Side-chain swaps in a minibinder against an M48 family metallopeptidase

The target is an M48 family metallopeptidase from Caldilineaceae, or possibly one domain of it.

Target sequence: MNGTRDELRGAKPDIDALVAQWADRLHVQVKRVQIRSMRSKWGSISTAGVLTLADDILRLPPDLAEYIVVHELMHLRYPDHRRGWRVSMGMVLPDWRERDFRLRNFQTVSTT

Starting binder sequence: RRRRSKESLEELMKKFIAKMEKFLRAFLEEDGGGDEIDIEELEEFINILYRWTARELLEEWERQ

In silico complex, binder last:
Amino acid sequence: MNGTRDELRGAKPDIDALVAQWADRLHVQVKRVQIRSMRSKWGSISTAGVLTLADDILRLPPDLAEYIVVHELMHLRYPDHRRGWRVSMGMVLPDWRERDFRLRNFQTVSTT
Amino acid sequence: RRRRSKESLEELMKKFIAKMEKFLRAFLEEDGGGDEIDIEELEEFINILYRWTARELLEEWERQ
Repeated sequence: MNGTRDELRGAKPDIDALVAQWADRLHVQVKRVQIRSMRSKWGSISTAGVLTLADDILRLPPDLAEYIVVHELMHLRYPDHRRGWRVSMGMVLPDWRERDFRLRNFQTVSTT
Repeated sequence: RRRRSKESLEELMKKFIAKMEKFLRAFLEEDGGGDEIDIEELEEFINILYRWTARELLEEWERQ
């Protein structure tokens, strides 16, 4: 291990690996991943494949961070949350609704 | 992941049909409010599903 690093800065490679694994599973292309300070949402993805994630994702349990990544990547297939998105989410992450509920509760506690 | 012989075209077609059926059945059975299925929404879903299912299976096939 060469040099010292902030735990927050050191978590980027883990997030990159998670994104790469899911992009591969979903057969979508991610141009790049960036982490930014975001107050109102956990992530976004552009039509060009730039995935932006809130830096607070680093404090989440791993399965909630996974949900955020899958959620955003699925928007490369389905731009909204209508039936198609929901059905496809259920096929790849069957408990996504439970994770979504936990994430909303976590955000209320964390962001005060 | 170990290397294997590539699937035949017939095997690929069977997987494609099975995936299409599975997702279409789930779409038709999804009761997000008890509303009728919008024909335009169904058409959009079929087009997206077809494109992504074909891409997914062909990419997986190429990795074999």

Every structure and outcome here is a computed prediction, and none comes from an experiment.

1. The first variant swaps E to F at position 41, in the binder's second helix, and is inferior by the score. An aromatic ring replaces a negative charge, but neither the variant nor the starting design can be placed reliably on the target, so no contact explains the drop. The starting design remains the current lead.

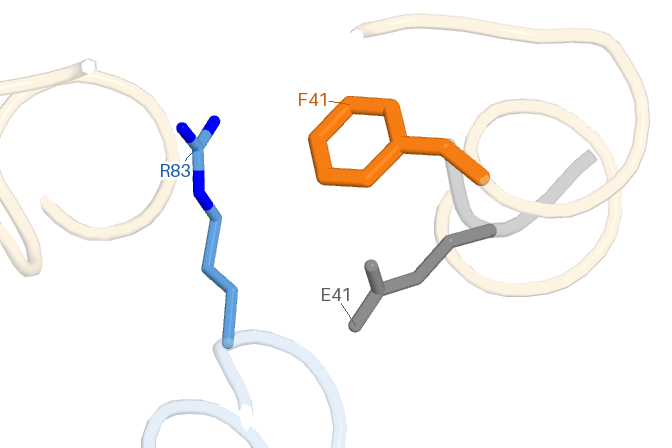
E to F at position 41 near target R83, with the old binder laid onto the new pose; in the close-ups the old side chain is gray, the new one orange and target residues blue. Here and below, any dashes link polar atoms that lie close in one sampled model; only those that persist from model to model count as bonds in the text.

2. Two swaps in the second helix, E to M at position 41 and E to L at position 44, give a variant that is inferior by the score. Both trade an acid for a hydrophobic side chain. The binding mode is still unresolved, and the two effects cannot be separated. Neither swap is kept.

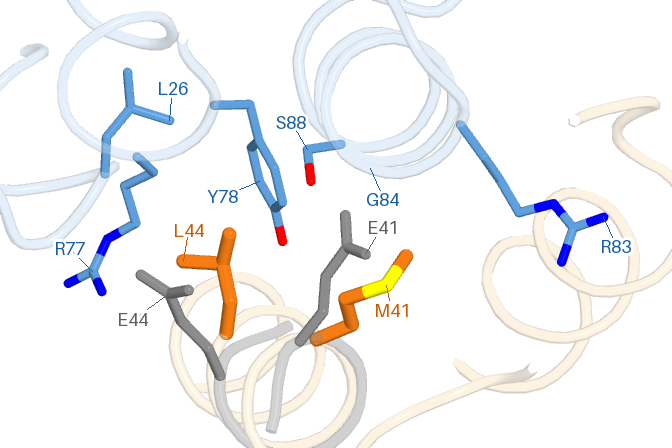
E to M at position 41 and E to L at position 44 with target L26, R77, Y78, R83, G84 and S88, the old binder laid onto the new pose.

3. Swapping F to L at position 27, in the first helix, proves inferior by the score. Leucine is also hydrophobic but lacks the broad, flat face of the ring. With no dependable model of either complex, it is unclear whether this matters for the interface or for the binder's own fold. F27 stays.

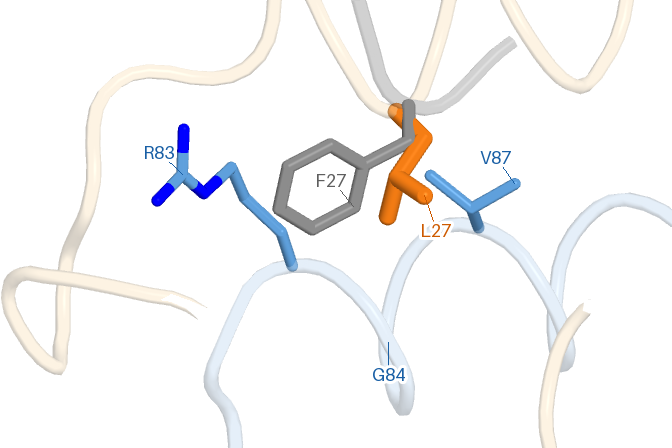
F to L at position 27 with target R83, G84 and V87.

4. This variant combines E to R at position 41, L to F at position 49 and R to N at position 63, all in the second helix. By the score it is inferior. The swaps reverse one charge, enlarge a hydrophobic side chain and remove another charge, yet the binder's placement stays uncertain and offers no explanation. All three are dropped.

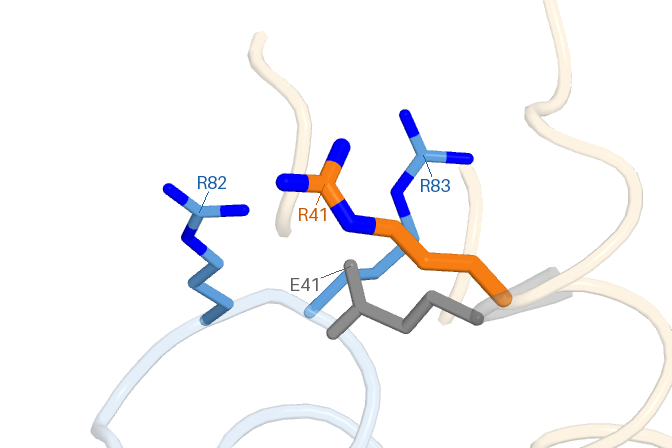
E to R at position 41 with target R82 and R83, the old binder laid onto the new pose.

5. A single swap, E to I at position 44, is superior by the score. The binder now settles into a credible position, with I44 resting against target Y78. A branched hydrocarbon suits the face of a tyrosine ring, whereas a glutamate pays to shed its water there, which may explain the gain. Leucine at this position appeared only alongside the loss of binder E41, so variant 2 is no fair comparison. The variant with I44 becomes the current lead.

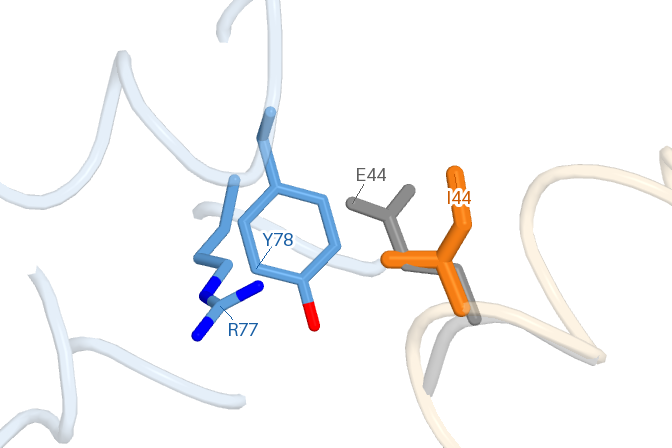
E to I at position 44 with target R77 and Y78, the old binder laid onto the new pose.

6. With E to L at position 41 and F to Y at position 45, the variant is far inferior by the score. In the current lead, binder E41 forms a salt bridge with target R82 and hydrogen bonds to the backbone of target R83 and G84, although it also lies near the like charge of target D80. Binder F45 leans on target V87. After the swaps, the model can no longer place the binder reliably. Leucine cannot make those polar bonds, and tyrosine brings a hydroxyl to a hydrophobic contact, so either could be responsible. Both are discarded.

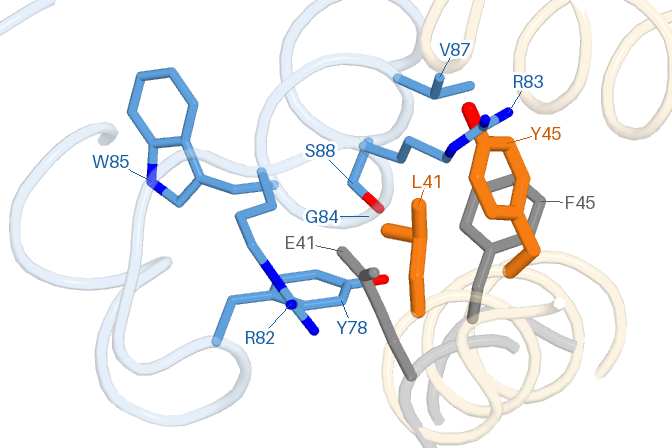
E to L at position 41 and F to Y at position 45 with target Y78, R82, R83, G84, W85, V87 and S88, the variant laid onto the earlier design's pose.

7. Pairing E to D at position 41 with W to M at position 52, further along the second helix, is inferior by the score. The shorter D41 keeps the salt bridge to target R82 and the hydrogen bond to G84, but loses the one to R83. Binder W52 spans target L26, M74, S88, M91 and V92, while the slimmer methionine reaches only the last two. New contacts elsewhere, from binder E30 to target R83 and binder R55 to target D24, apparently do not compensate. The current lead is unchanged.

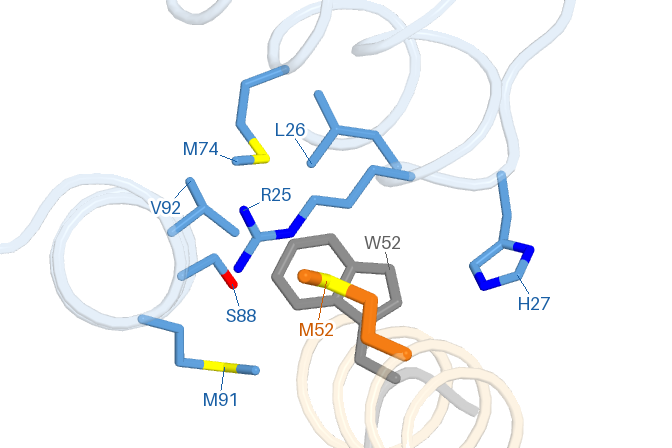
W to M at position 52 with target R25, L26, H27, M74, S88, M91 and V92.

8. Next come I to V at position 48 and W to Y at position 52, which together are superior by the score. Valine, one carbon smaller, retains isoleucine's contacts with target R77 and Y78. Y52 gives up target L26, M74 and S88, just as methionine did, but holds M91 and V92 and adds R25. Broad coverage is therefore not essential here, and a ring with a polar tip may suit a site where hydrophobic residues meet an arginine. Neither swap can be credited alone, and both enter the current lead.

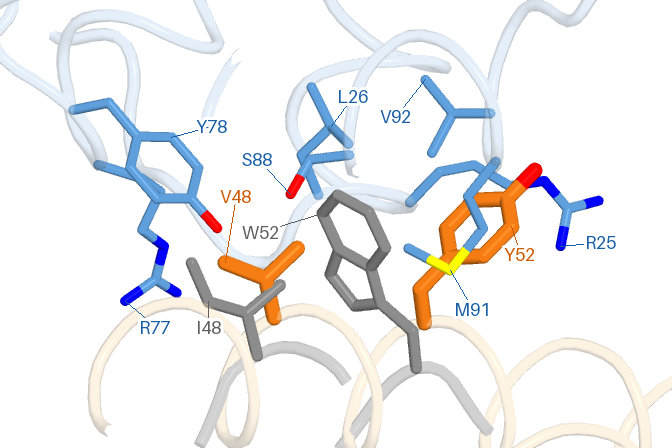
W to Y at position 52 and I to V at position 48 with target R25, L26, R77, Y78, S88, M91 and V92.

9. In the loop between the binder's helices, G to D at position 32 yields a variant that is superior by the score. Glycine has no lasting contact with the target. Aspartate lies against target R82 and R83 and forms a salt bridge with R82. This stretch of the target is rich in arginine, so charge complementarity is the likely reason for the gain. D32 is carried forward.

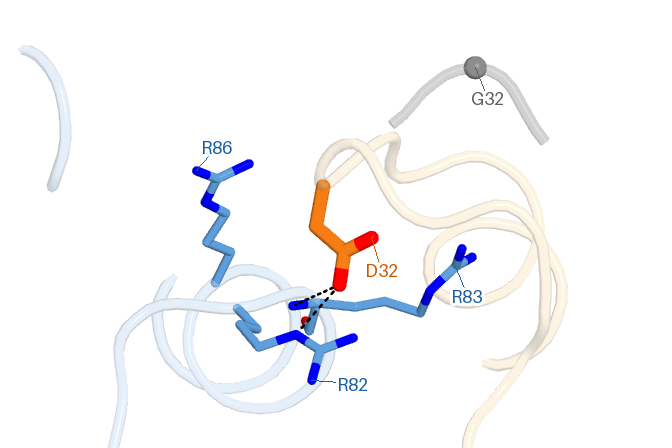
G to D at position 32 with target R82, R83 and R86, the old binder laid onto the new pose.

10. The swaps are E to L at position 30 in the loop, with F to A at position 45 and R to K at position 51 in the second helix, and the result is far inferior by the score. L30 still touches target R83, R86 and V87, but cannot form the glutamate's salt bridges to R86 and R97. A45 loses target V87 and only grazes Y78, while K51 loses the arginine's contact with target H27. The binder shifts, bringing its first helix against target V87 and M91 and parting its E41 from target G84. Any of these losses could contribute, and no swap is retained.

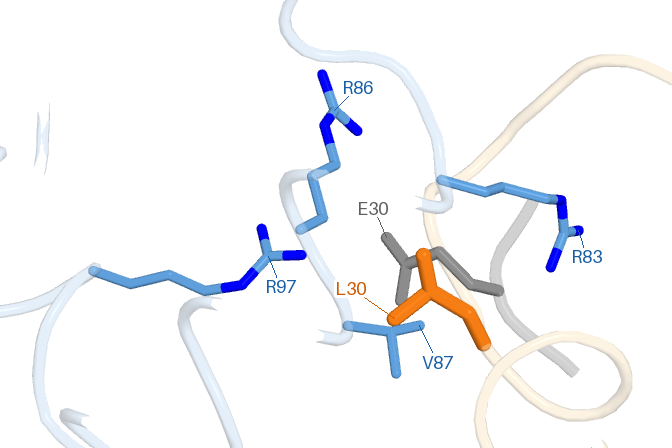
E to L at position 30 with target R83, R86, V87 and R97.

11. Changing I to V at position 37, also in the loop, leaves the variant about level with the current lead by the score. Both side chains merely brush target R83, so one carbon fewer probably matters little at this edge of the interface. The current lead keeps I37.

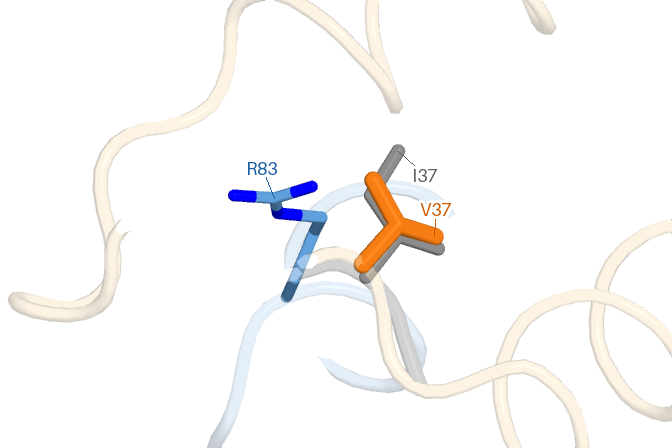
I to V at position 37 beside target R83.

12. A variant carrying L to P at position 49 and Y to I at position 52 is far inferior by the score. In the current lead, binder L49 has only a glancing contact with target M91, while binder Y52 sits against target M91 and V92 and hydrogen bonds to R25. The variant has no trustworthy binding mode. Proline lacks the backbone NH that a helix needs and may distort the second helix, and isoleucine offers neither ring nor hydroxyl. Either could account for the drop, and both are set aside.

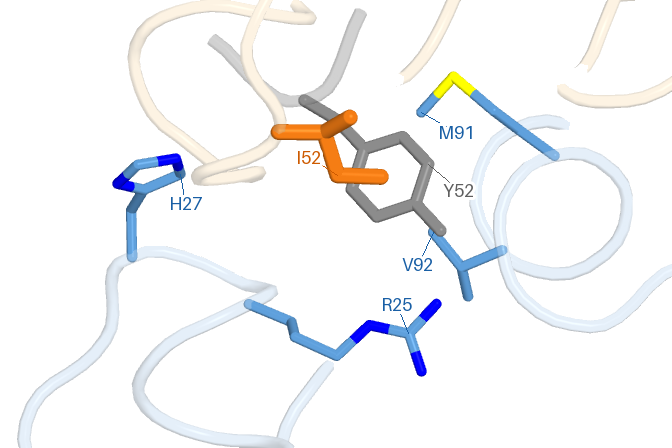
Y to I at position 52 with target R25, H27, M91 and V92, the variant laid onto the earlier design's pose.

13. When F to I at position 27 is joined by R to G at position 51, the variant is far inferior by the score. Binder F27 lies against target R83 and G84 and makes a backbone hydrogen bond to R83. I27 touches R83 and V87 but loses G84 and that bond, and G51 no longer reaches target H27. Binder E41 again parts from target G84, despite new contacts from binder F23, A26 and D35. Together with variant 3, this suggests that position 27 prefers a ring, though glycine may also loosen the second helix. Neither swap survives.

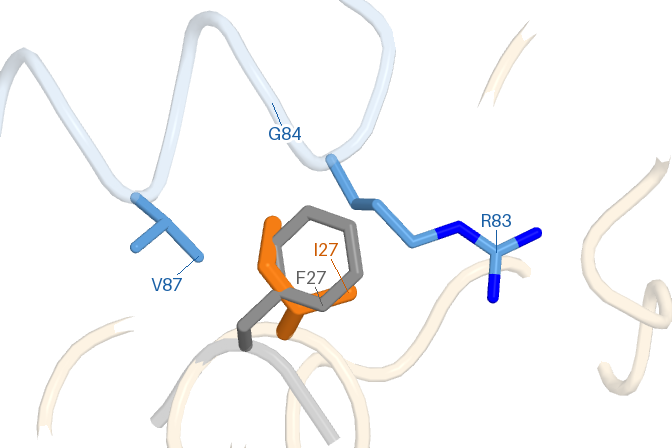
F to I at position 27 with target R83, G84 and V87.

14. The lone swap E to D at position 56, late in the second helix, is far inferior by the score. Both acids only skim target R25, so their own contacts do not explain so large a drop. Elsewhere, binder Y52 trades its hydrogen bond to target R25 for one to the backbone of L26, binder I44 loses target R77, and binder F45 gains target M91. Aspartate is shorter and less favorable in helices, so it may subtly reseat this one. E56 is retained.

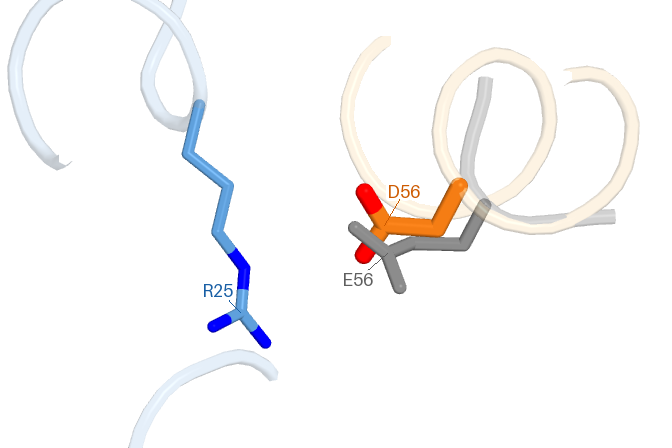
E to D at position 56 beside target R25.

15. Three swaps, D to N at position 35 in the loop, R to A at position 51 and R to S at position 55 in the second helix, make a variant that is superior by the score. Where D35 had no consistent contact, N35 touches target R82 and makes a backbone hydrogen bond to R83. A51 keeps the contact with target H27 and adds a backbone hydrogen bond. S55 gives up the arginine's salt bridge and hydrogen bond to target D24 and bonds to H27 instead. Small side chains may let the helix approach H27 more closely, and alanine supports a helix much better than the glycine of variant 13. The credit cannot be divided, and all three join the current lead.

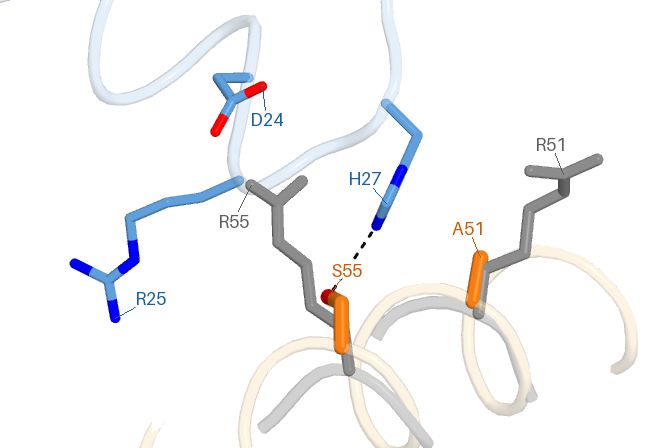
R to S at position 55 and R to A at position 51 with target D24, R25 and H27.

16. Combining K to P at position 6, near the binder's N-terminus, with I to T at position 44 gives a variant roughly equal to the current lead by the score. Position 6 makes no persistent target contact either way. Threonine is branched like isoleucine and keeps the contacts with target R77 and Y78, which suggests that shape matters here more than a purely hydrophobic surface. The swaps are not adopted.

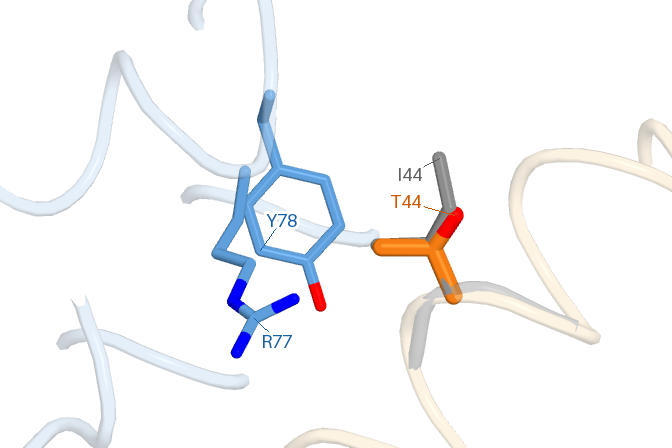
I to T at position 44 with target R77 and Y78.

The best design overall is variant 15, which is far superior to the start by the score and has a confidently predicted interface. It carries D32, N35, I44, V48, A51, Y52 and S55.

Final binder sequence: RRRRSKESLEELMKKFIAKMEKFLRAFLEEDDGGNEIDIEELEIFINVLYAYTASELLEEWERQ

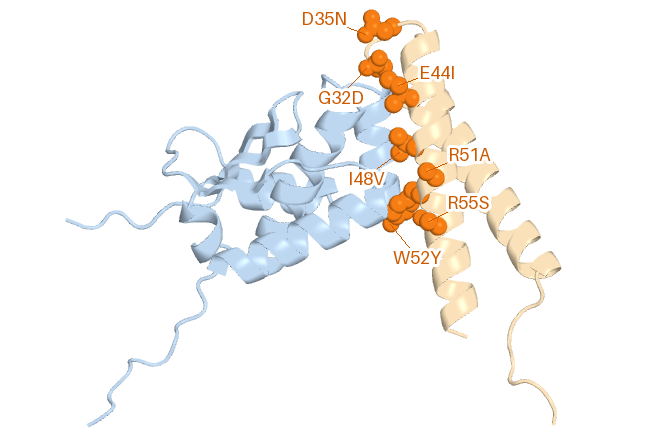
The whole final complex, with the target pale blue, the binder pale orange and the side chains that differ from the start as orange spheres.

Against this target, the predictions favor an acidic binder loop facing the arginines. In the final model, binder E30 forms salt bridges with target R86 and R97, and binder D32 with target R82 and R86. Backbone hydrogen bonds from binder F27, L28, E30 and N35 hold target R83. An aromatic ring is preferred at binder position 27 and glutamate at position 41, which bonds to the backbone of target G84. Every variant that replaces E41 fares worse, although most carry other swaps too.

Along the second helix, the predictions favor compact, branched side chains at binder positions 44 and 48 against target R77 and Y78, with F45 retained over target V87. Tyrosine at binder position 52 links target M91 and V92 to R25, and binder E56 ends up in a salt bridge with that same arginine. Small residues at binder positions 51 and 55 suit target H27, though they were tested only as a group with N35. The predictions disfavor glutamate at position 44, leucine at 27 and aspartate at 56. On the weaker evidence of combined swaps, they also argue against removing the charge at position 30 and against putting proline or glycine inside the second helix.